Side-chain replacements in a nanobody directed at SH3 domain-binding glutamic acid-rich-like protein

The target is SH3 domain-binding glutamic acid-rich-like protein: MVVRVFIASSSGFVAIKKKQQDVVRFLEANKIEFEEVDITMSEEQRQWMYKNIPPEKKPAQGNPLPPQIFSGDRYCGDYDSFFEAKESNTVFSFLGLKPRLTSKGLHPKGWLTQRKSAH

The starting binder is a nanobody, numbered sequentially along its chain: QVQLVESGGGLVQAGGSLRLSCAASGFTDLPYIMGWYRQAPGKQRELVAAISSSGVIKYADFVKGRFTISRGNAKNTVYLQMNSLSVEDTAVYYCATIILDLSRGGFYEYWGQGTQVTVSS

Backbone model:
């Protein structure tokens, strides 16, 4: 299943632009295969997104805001869900992907000395 | 409450020009994308051009520099200048807007009724 990130690229919607970029840059940095779906360019894709978000995840009024993240046709979540998955180190599970294998035998010291993720 | 009314469509010969206008009412001071879509018989409606409240402009690839979207002095009017028209540009042209209302948590879409553009060879 290919990860799909629904975005609004032709808008001047500054409020969502940074959120869309944060998702895309994270996926690129982790070499996760994905495709961007630009809802400003396709009414069909915009309507598909609206219809395929679970009703309990939709706003009370109006239509859902980008970014919206799917794994194939399965809804993963919005930016807030993605951000929470990043904070809890569960993004691969959030996307329905297998966790990346790490070279645990190559760690020279105890894992508490790896502070780069604590920034 | 938001209403969009298109005008300026009609019959024109290939190579000719038309200027479409979209007048909005009920428009609020919120971030928006406003623009033009078109639908030819038997085809899906497709973006032609859009302009955001911050002035960011986007054109569909088929425009190829022939069309220009702009806003009037009163920000309630959007224009589409169409030059070098061909038979393939024959369609109903719709004005539409997507408004971002963070206080209500969503996108809100509004559509005009459409104006016919017919290009004869």
């Amino acid at each position: 299943m290919v990860v799909r990130v629904f975005i609004a690229s032709s808008s001047g919607f500054v409020a969502i632009k940074k959120k869309q970029q944060d998702v895309v840059r994270f996926l690129e940095a982790n070499k996760i295969e994905f495709e961007e779906v630009d809802i400003t360019m396709s009414e069909e894709q915009r309507q598909w997104m609206y219809k395929n978000i679970p009703p309990e995840k939709k706003p009370a009024q109006g239509n859902p805001l980008p970014p919206q993240i799917f794994s194939g046709d399965r809804y993963c979540g919005d930016y807030d869900s993605f951000f929470e998955a990043k904070e809890s180190n569960t993004v691969f599970s959030f996307l329905g992907l297998k966790p990346r294998l790490t070279s645990k035998g190559l760690h020279p010291k105890g894992w508490l000395t790896q502070r780069k993720s604590a920034h | 409450q938001v209403q969009l009314v298109e005008s300026g469509g009609g019959l024109v010969q290939a190579g000719g020009s038309l200027r479409l206008s979209c007048a909005a009412s009920g428009f609020t001071d919120l971030p928006y994308i406003m623009g033009w879509y078109r639908q030819a018989p038997g085809k899906q409606r497709e973006l032609v051009a859009a302009i955001s409240s911050s002035g960011v402009i986007k054109y569909a690839d088929f425009v190829k520099g022939r069309f220009t979207i702009s806003r009037g002095n009163a920000k309630n009017t959007v224009y589409l200048q169409m030059n070098s028209l061909s038979v393939e540009d024959t369609a109903v042209y719709y004005c539409a807007t997507i408004i971002l209302d963070l206080s209500r948590g969503g996108f809100y879409e509004y559509w005009g009724q459409g104006t016919q553009v017919t290009v004869s060879s």

All structures and effects described here are predicted by computation at the binding interface, and none is measured.

The first variant carries E109L in the binder's CDR3 loop. Glu109 lies against target Arg46, forms a salt bridge with it, and hydrogen-bonds to target Tyr50. The replacement leaves the predicted hold on the target far looser than in the starting design, which remains the parent. The variant cannot be placed on the target with confidence. Leucine offers neither a charge nor a hydrogen-bonding group, so the loss of those polar links is the likely cause.

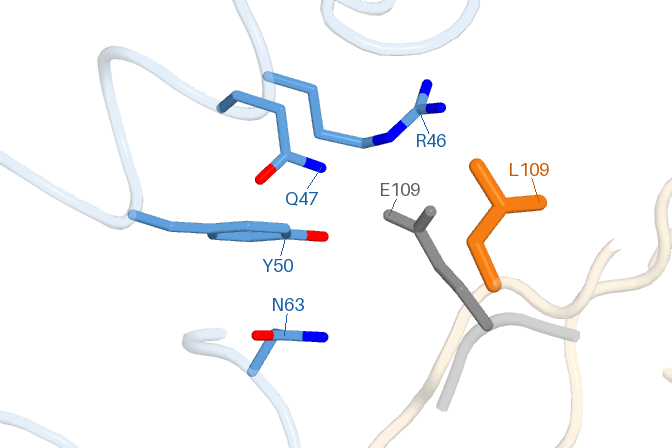
E109L laid onto the parent's pose near target Arg46 and Tyr50, with the old side chain gray, the new one orange and target residues blue. These views use one predicted model apiece and draw its polar contacts as dashes; some don't hold up in repeat predictions, and the text doesn't count them.

L100H alters a CDR3 leucine that rests against target Phe13. With histidine there, modelled binding drops, and Leu100 stays. No reliable pose emerges, but the polar imidazole is plausibly a poorer partner than leucine for a phenyl ring.

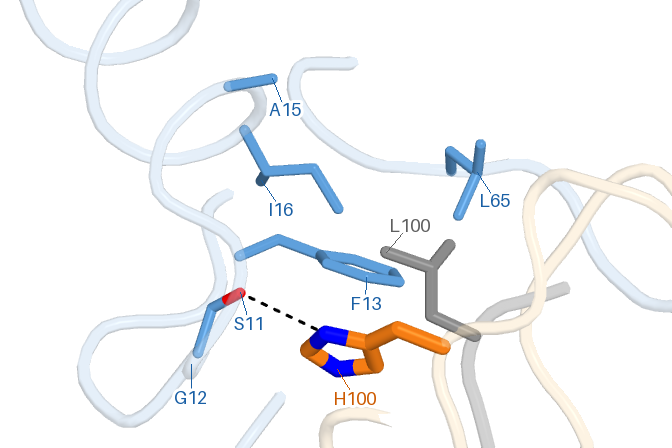
L100H, with target Phe13, Ala15, Ile16 and Leu65.

E109R returns to the binder glutamate that pairs with target Arg46 and Tyr50. Its computed effect on binding is strongly negative, and the parent is kept. The new contacts are uncertain, though the reversal would set a positive charge beside Arg46. Taken with the leucine variant, this suggests that the site wants the carboxylate itself.

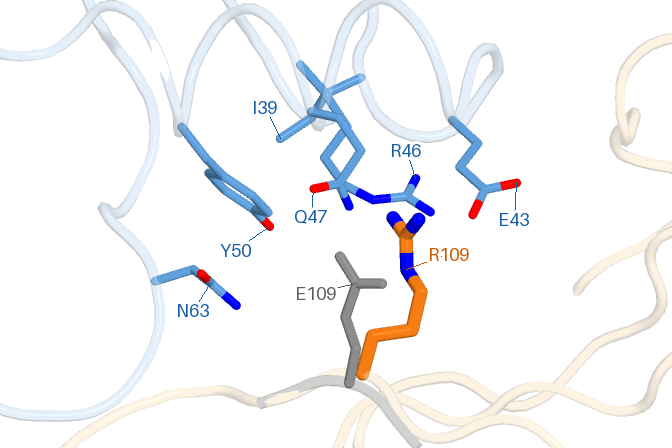
E109R laid onto the parent's pose, near target Glu43, Arg46 and Tyr50.

V56L lengthens a CDR2 side chain that only grazes target Ser11. Evaluated for its effect on binding, it is predicted to be neutral and is not adopted. Leu56 merely brushes target Ser9 and Met41, so the extra carbon probably buries too little surface to matter.

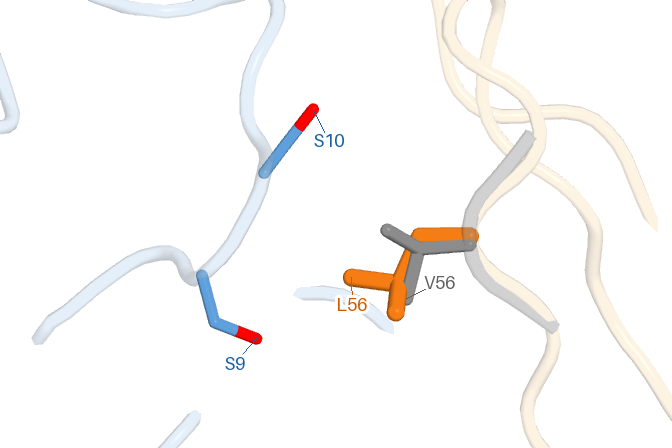
V56L beside target Ser9 and Ser10, with the parent laid onto the variant's pose.

Y32P replaces a CDR1 tyrosine in faint contact with target Phe13. It leaves the binder's modelled grip much looser than the parent's, and Tyr32 is retained. The variant has no dependable pose, and so faint a contact hardly explains the loss. Proline restricts the backbone and lacks an amide hydrogen, and so may distort the stretch that presents binder Pro31 and Ile33 to Phe13.

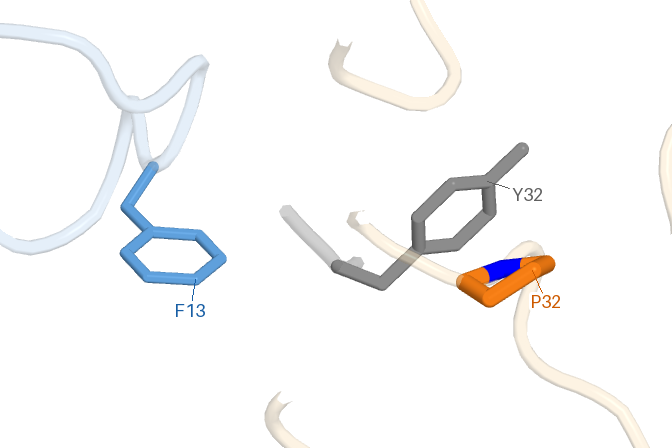
Y32P laid onto the parent's pose, beside target Phe13.

K58T shortens a CDR2 lysine that hydrogen-bonds to target Ser9, forms a salt bridge with Asp38 and leans on Met41. Predicted binding rises, and this variant becomes the parent. Thr58 keeps only the Met41 contact, while binder Ile98 gains one with target Phe13. The local contacts do not explain the gain, but the lysine's polar links appear dispensable, perhaps because they scarcely repay the cost of shedding water.

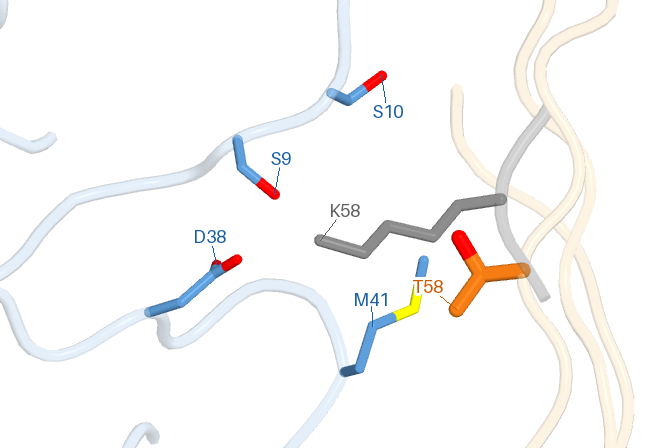
K58T, with target Ser9, Asp38 and Met41.

I98N changes the CDR3 isoleucine that now touches both Phe13 and Arg46 of the target. The expected effect on binding is sharply negative, so Ile98 stays. No trustworthy placement is found. Asparagine is similar in size but polar, and probably cannot substitute for nonpolar packing against the ring and the arginine's hydrocarbon stem.

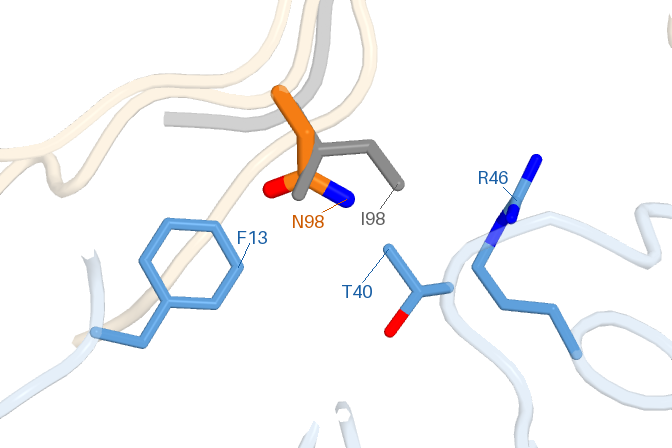
I98N laid onto the parent's pose, among target Phe13, Thr40 and Arg46.

S52L/Y108Q alters two binder loops. Ser52 in CDR2 lightly touches target Ser10 and Ser11, and Tyr108 in CDR3 lies over target Gln61 and Gly62. When the pair is assessed for binding, the prediction is highly unfavorable, and neither is kept. The binding geometry is unresolved. Leucine may crowd the serines, or glutamine may lack the flat surface that covers Gly62, but the two effects cannot be separated.

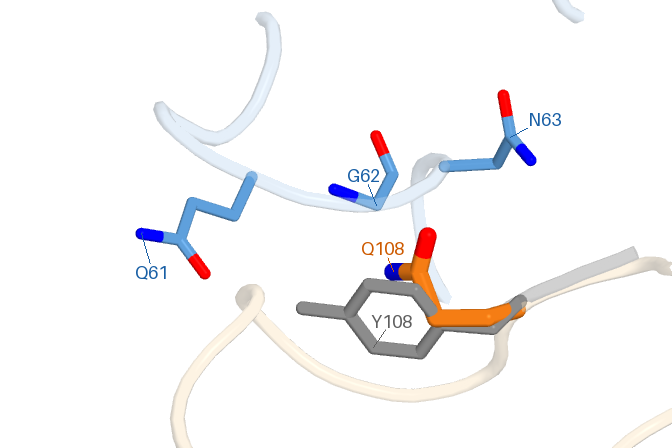
Y108Q laid onto the parent's pose, beside target Gln61, Gly62 and Asn63.

P31L replaces the CDR1 proline that sits against target Phe13. It leaves the computed hold far looser, and the parent stands. The variant settles into no convincing pose. Since leucine is also nonpolar, the compact shape of proline or its restraint on the backbone is probably what counts.

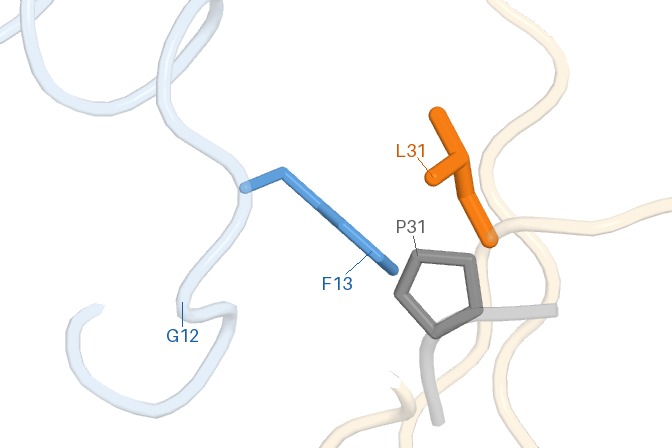
P31L, with target Gly12 and Phe13.

G106V adds a side chain in CDR3 where glycine just skims target Asn63 and Leu65. Binding rises in the model, and the variant becomes the parent, carrying K58T with it. Val106 nestles against target Pro59, Gly62 and Asn63, plausibly filling space that glycine leaves empty. Other contacts shift too. Binder Tyr37 gains a hydrogen bond to target Arg46, and binder Ile33 and Leu100 reach target Ser10 and Ile16, respectively. Binder Ile98 and Phe107 part from target Phe13, and Phe107 from Ala8 as well.

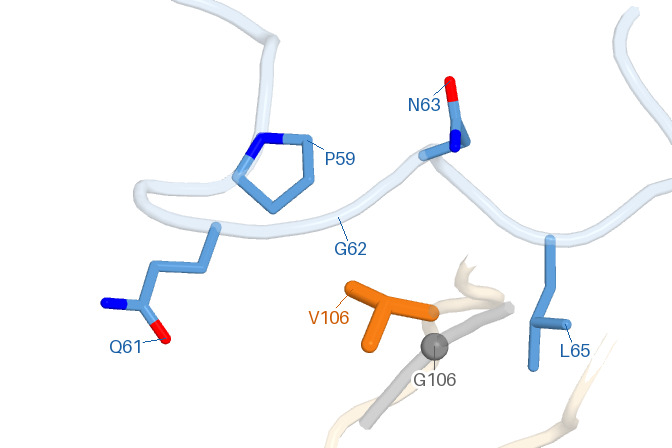
G106V, with target Pro59, Gly62, Asn63 and Leu65.

T58K/L102F restores the CDR2 lysine and enlarges a CDR3 leucine. In the parent, Thr58 touches target Met41 and Leu102 touches target Ile16. The predicted effect on binding is positive, and both replacements pass into the new parent. Phe102 spans target Phe13, Ile16 and Leu65, while binder Leu100 gives up Ile16. Lys58 lies along target Ser10 and Met41 without its earlier salt bridge. Fuller coverage of the hydrophobic patch by the ring seems the likelier source of the gain, since threonine was previously preferred at 58, but neither replacement is tested alone in this parent.

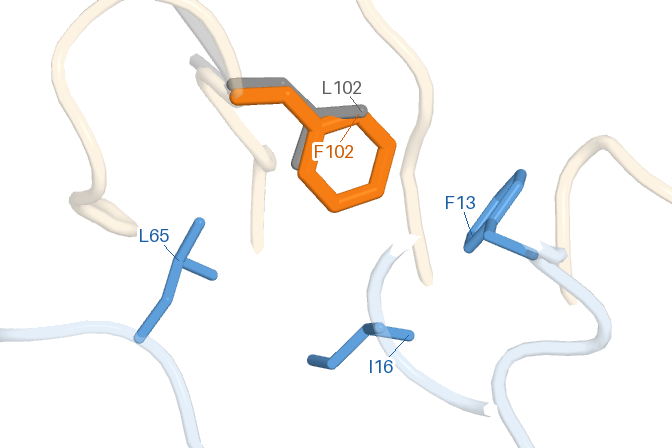
L102F, with target Phe13, Ile16 and Leu65.

F102Y adds a hydroxyl to the binder ring that covers target Phe13, Ile16 and Leu65. The computed verdict on binding is neutral, and Phe102 remains. Tyr102 keeps the same partners, while binder Ser52 gains a hydrogen bond to the backbone of target Ser10 and binder Leu100 meets Leu65. The shared ring apparently does the work, and the added contacts bring no clear advantage.

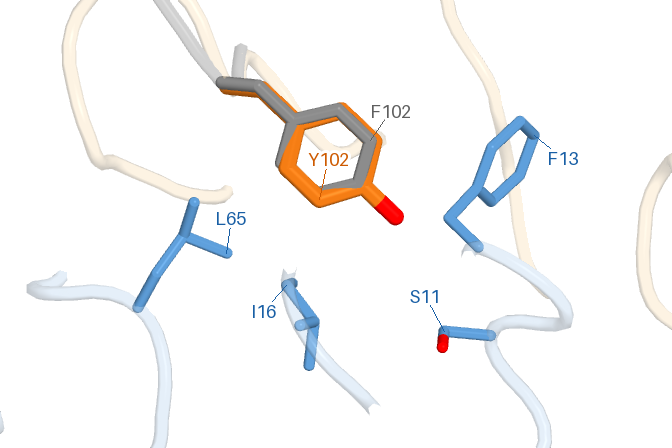
F102Y, with target Ser11, Phe13, Ile16 and Leu65.

S52Y/L100G enlarges one binder side chain and removes another. Ser52 hydrogen-bonds to the backbone of target Ser11, and Leu100 rests on target Phe13. The pair leaves the predicted hold much looser and is set aside. Tyr52 contacts target Ser10 and Gly12 and hydrogen-bonds to Thr40, but Gly100 hardly reaches Phe13. Binder Ile98 regains Phe13, while binder Lys58 loses target Met41 and binder Tyr108 loses target Gln61. Lost leucine packing would agree with the L100H result, although bulk at 52 may also displace the binder.

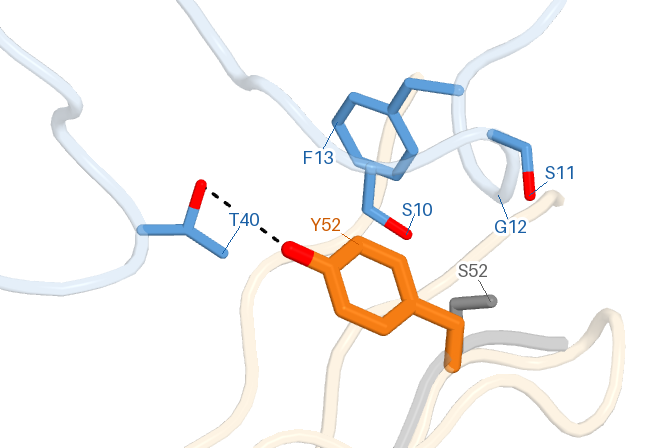
S52Y, with target Ser10, Ser11, Gly12 and Thr40.

V56L/K58E changes two CDR2 residues that both touch target Ser10, the lysine also reaching target Met41. Modelled binding drops, and the parent is unchanged. Both new side chains still meet Ser10, but Glu58 does not reach Met41. Because V56L alone is neutral in an earlier parent, suspicion falls on the glutamate, which forfeits that packing and may be repelled by target Asp38.

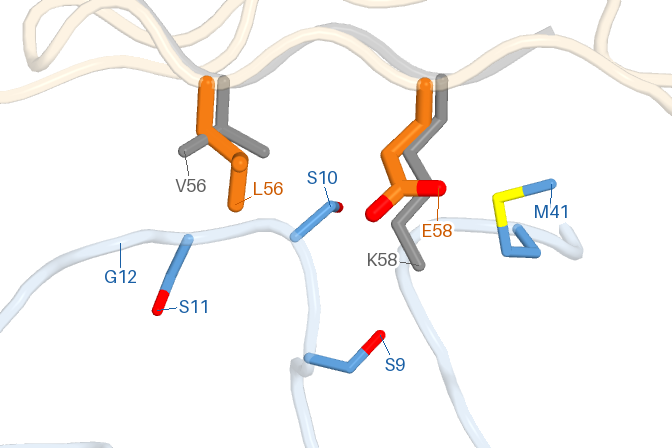
V56L/K58E, with target Ser9, Ser10 and Met41.

F102R puts a charged side chain where the binder's phenyl ring meets target Phe13, Ile16 and Leu65. Its effect on predicted binding is negative, so Phe102 is kept. Arg102 touches target Ala15 instead, and the backbone hydrogen bond between binder Gly105 and target Leu65 disappears. The nonpolar patch presumably accepts either aromatic ring but offers nothing to offset burying a charge.

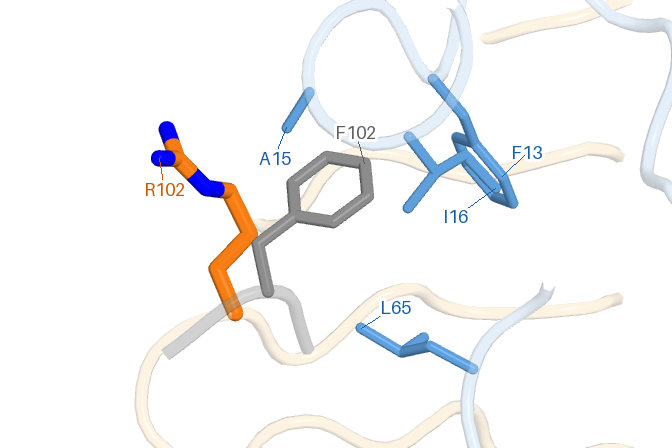
F102R, with target Phe13, Ala15, Ile16 and Leu65.

V106Y enlarges the CDR3 valine seated against target Pro59, Gly62 and Asn63. Judged for binding, it is predicted to be unfavorable, and Val106 stays. Tyr106 retains only Pro59. Binder Ile33 loses contact with target Thr40, although binder Tyr37 gains a hydrogen bond to that residue's backbone. With valine preferred to both glycine and tyrosine, the site seems to suit a side chain of modest size.

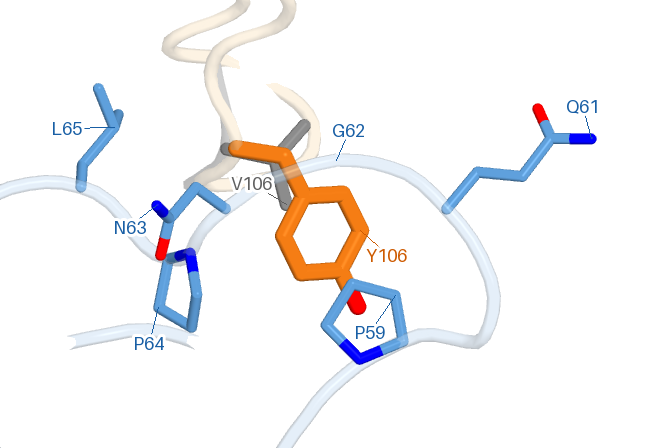
V106Y, with target Pro59, Gly62 and Asn63.

The best design overall is L102F/G106V, with position 58 back at its original lysine. It is predicted to bind far better than the starting nanobody, though its interface is modelled with only moderate confidence. Its sequence is: QVQLVESGGGLVQAGGSLRLSCAASGFTDLPYIMGWYRQAPGKQRELVAAISSSGVIKYADFVKGRFTISRGNAKNTVYLQMNSLSVEDTAVYYCATIILDFSRGVFYEYWGQGTQVTVSS

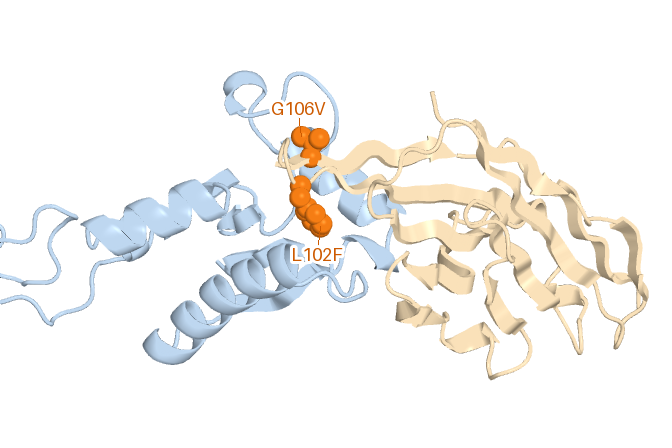
The final complex, with the target pale blue, the binder pale orange and the side chains from L102F/G106V as orange spheres.

The predictions favor a binder that covers the target's Phe13, Ile16 and Leu65 with nonpolar surface, using an aromatic ring at 102, leucine at 100 and proline at 31. Target Arg46 is best met by a carboxylate at binder position 109 and a hydrophobic side chain at 98. Along the target loop from Pro59 to Pro66, the models favor a compact valine at 106. Beside it, binder Phe107 packs broadly and bonds to target Asn63 through its backbone, and binder Tyr108 covers target Gln61 and Gly62, although the former is never varied and the latter never alone. Binder position 58 accepts lysine or threonine, both of which reach target Met41.

The same predictions argue against removing or reversing the charge at 109, placing polar residues at 98 or 100, and introducing arginine at 102, a large ring at 106 or proline at 32. Bulk at 52 and an acid at 58 also look unpromising, though that evidence comes only from paired replacements.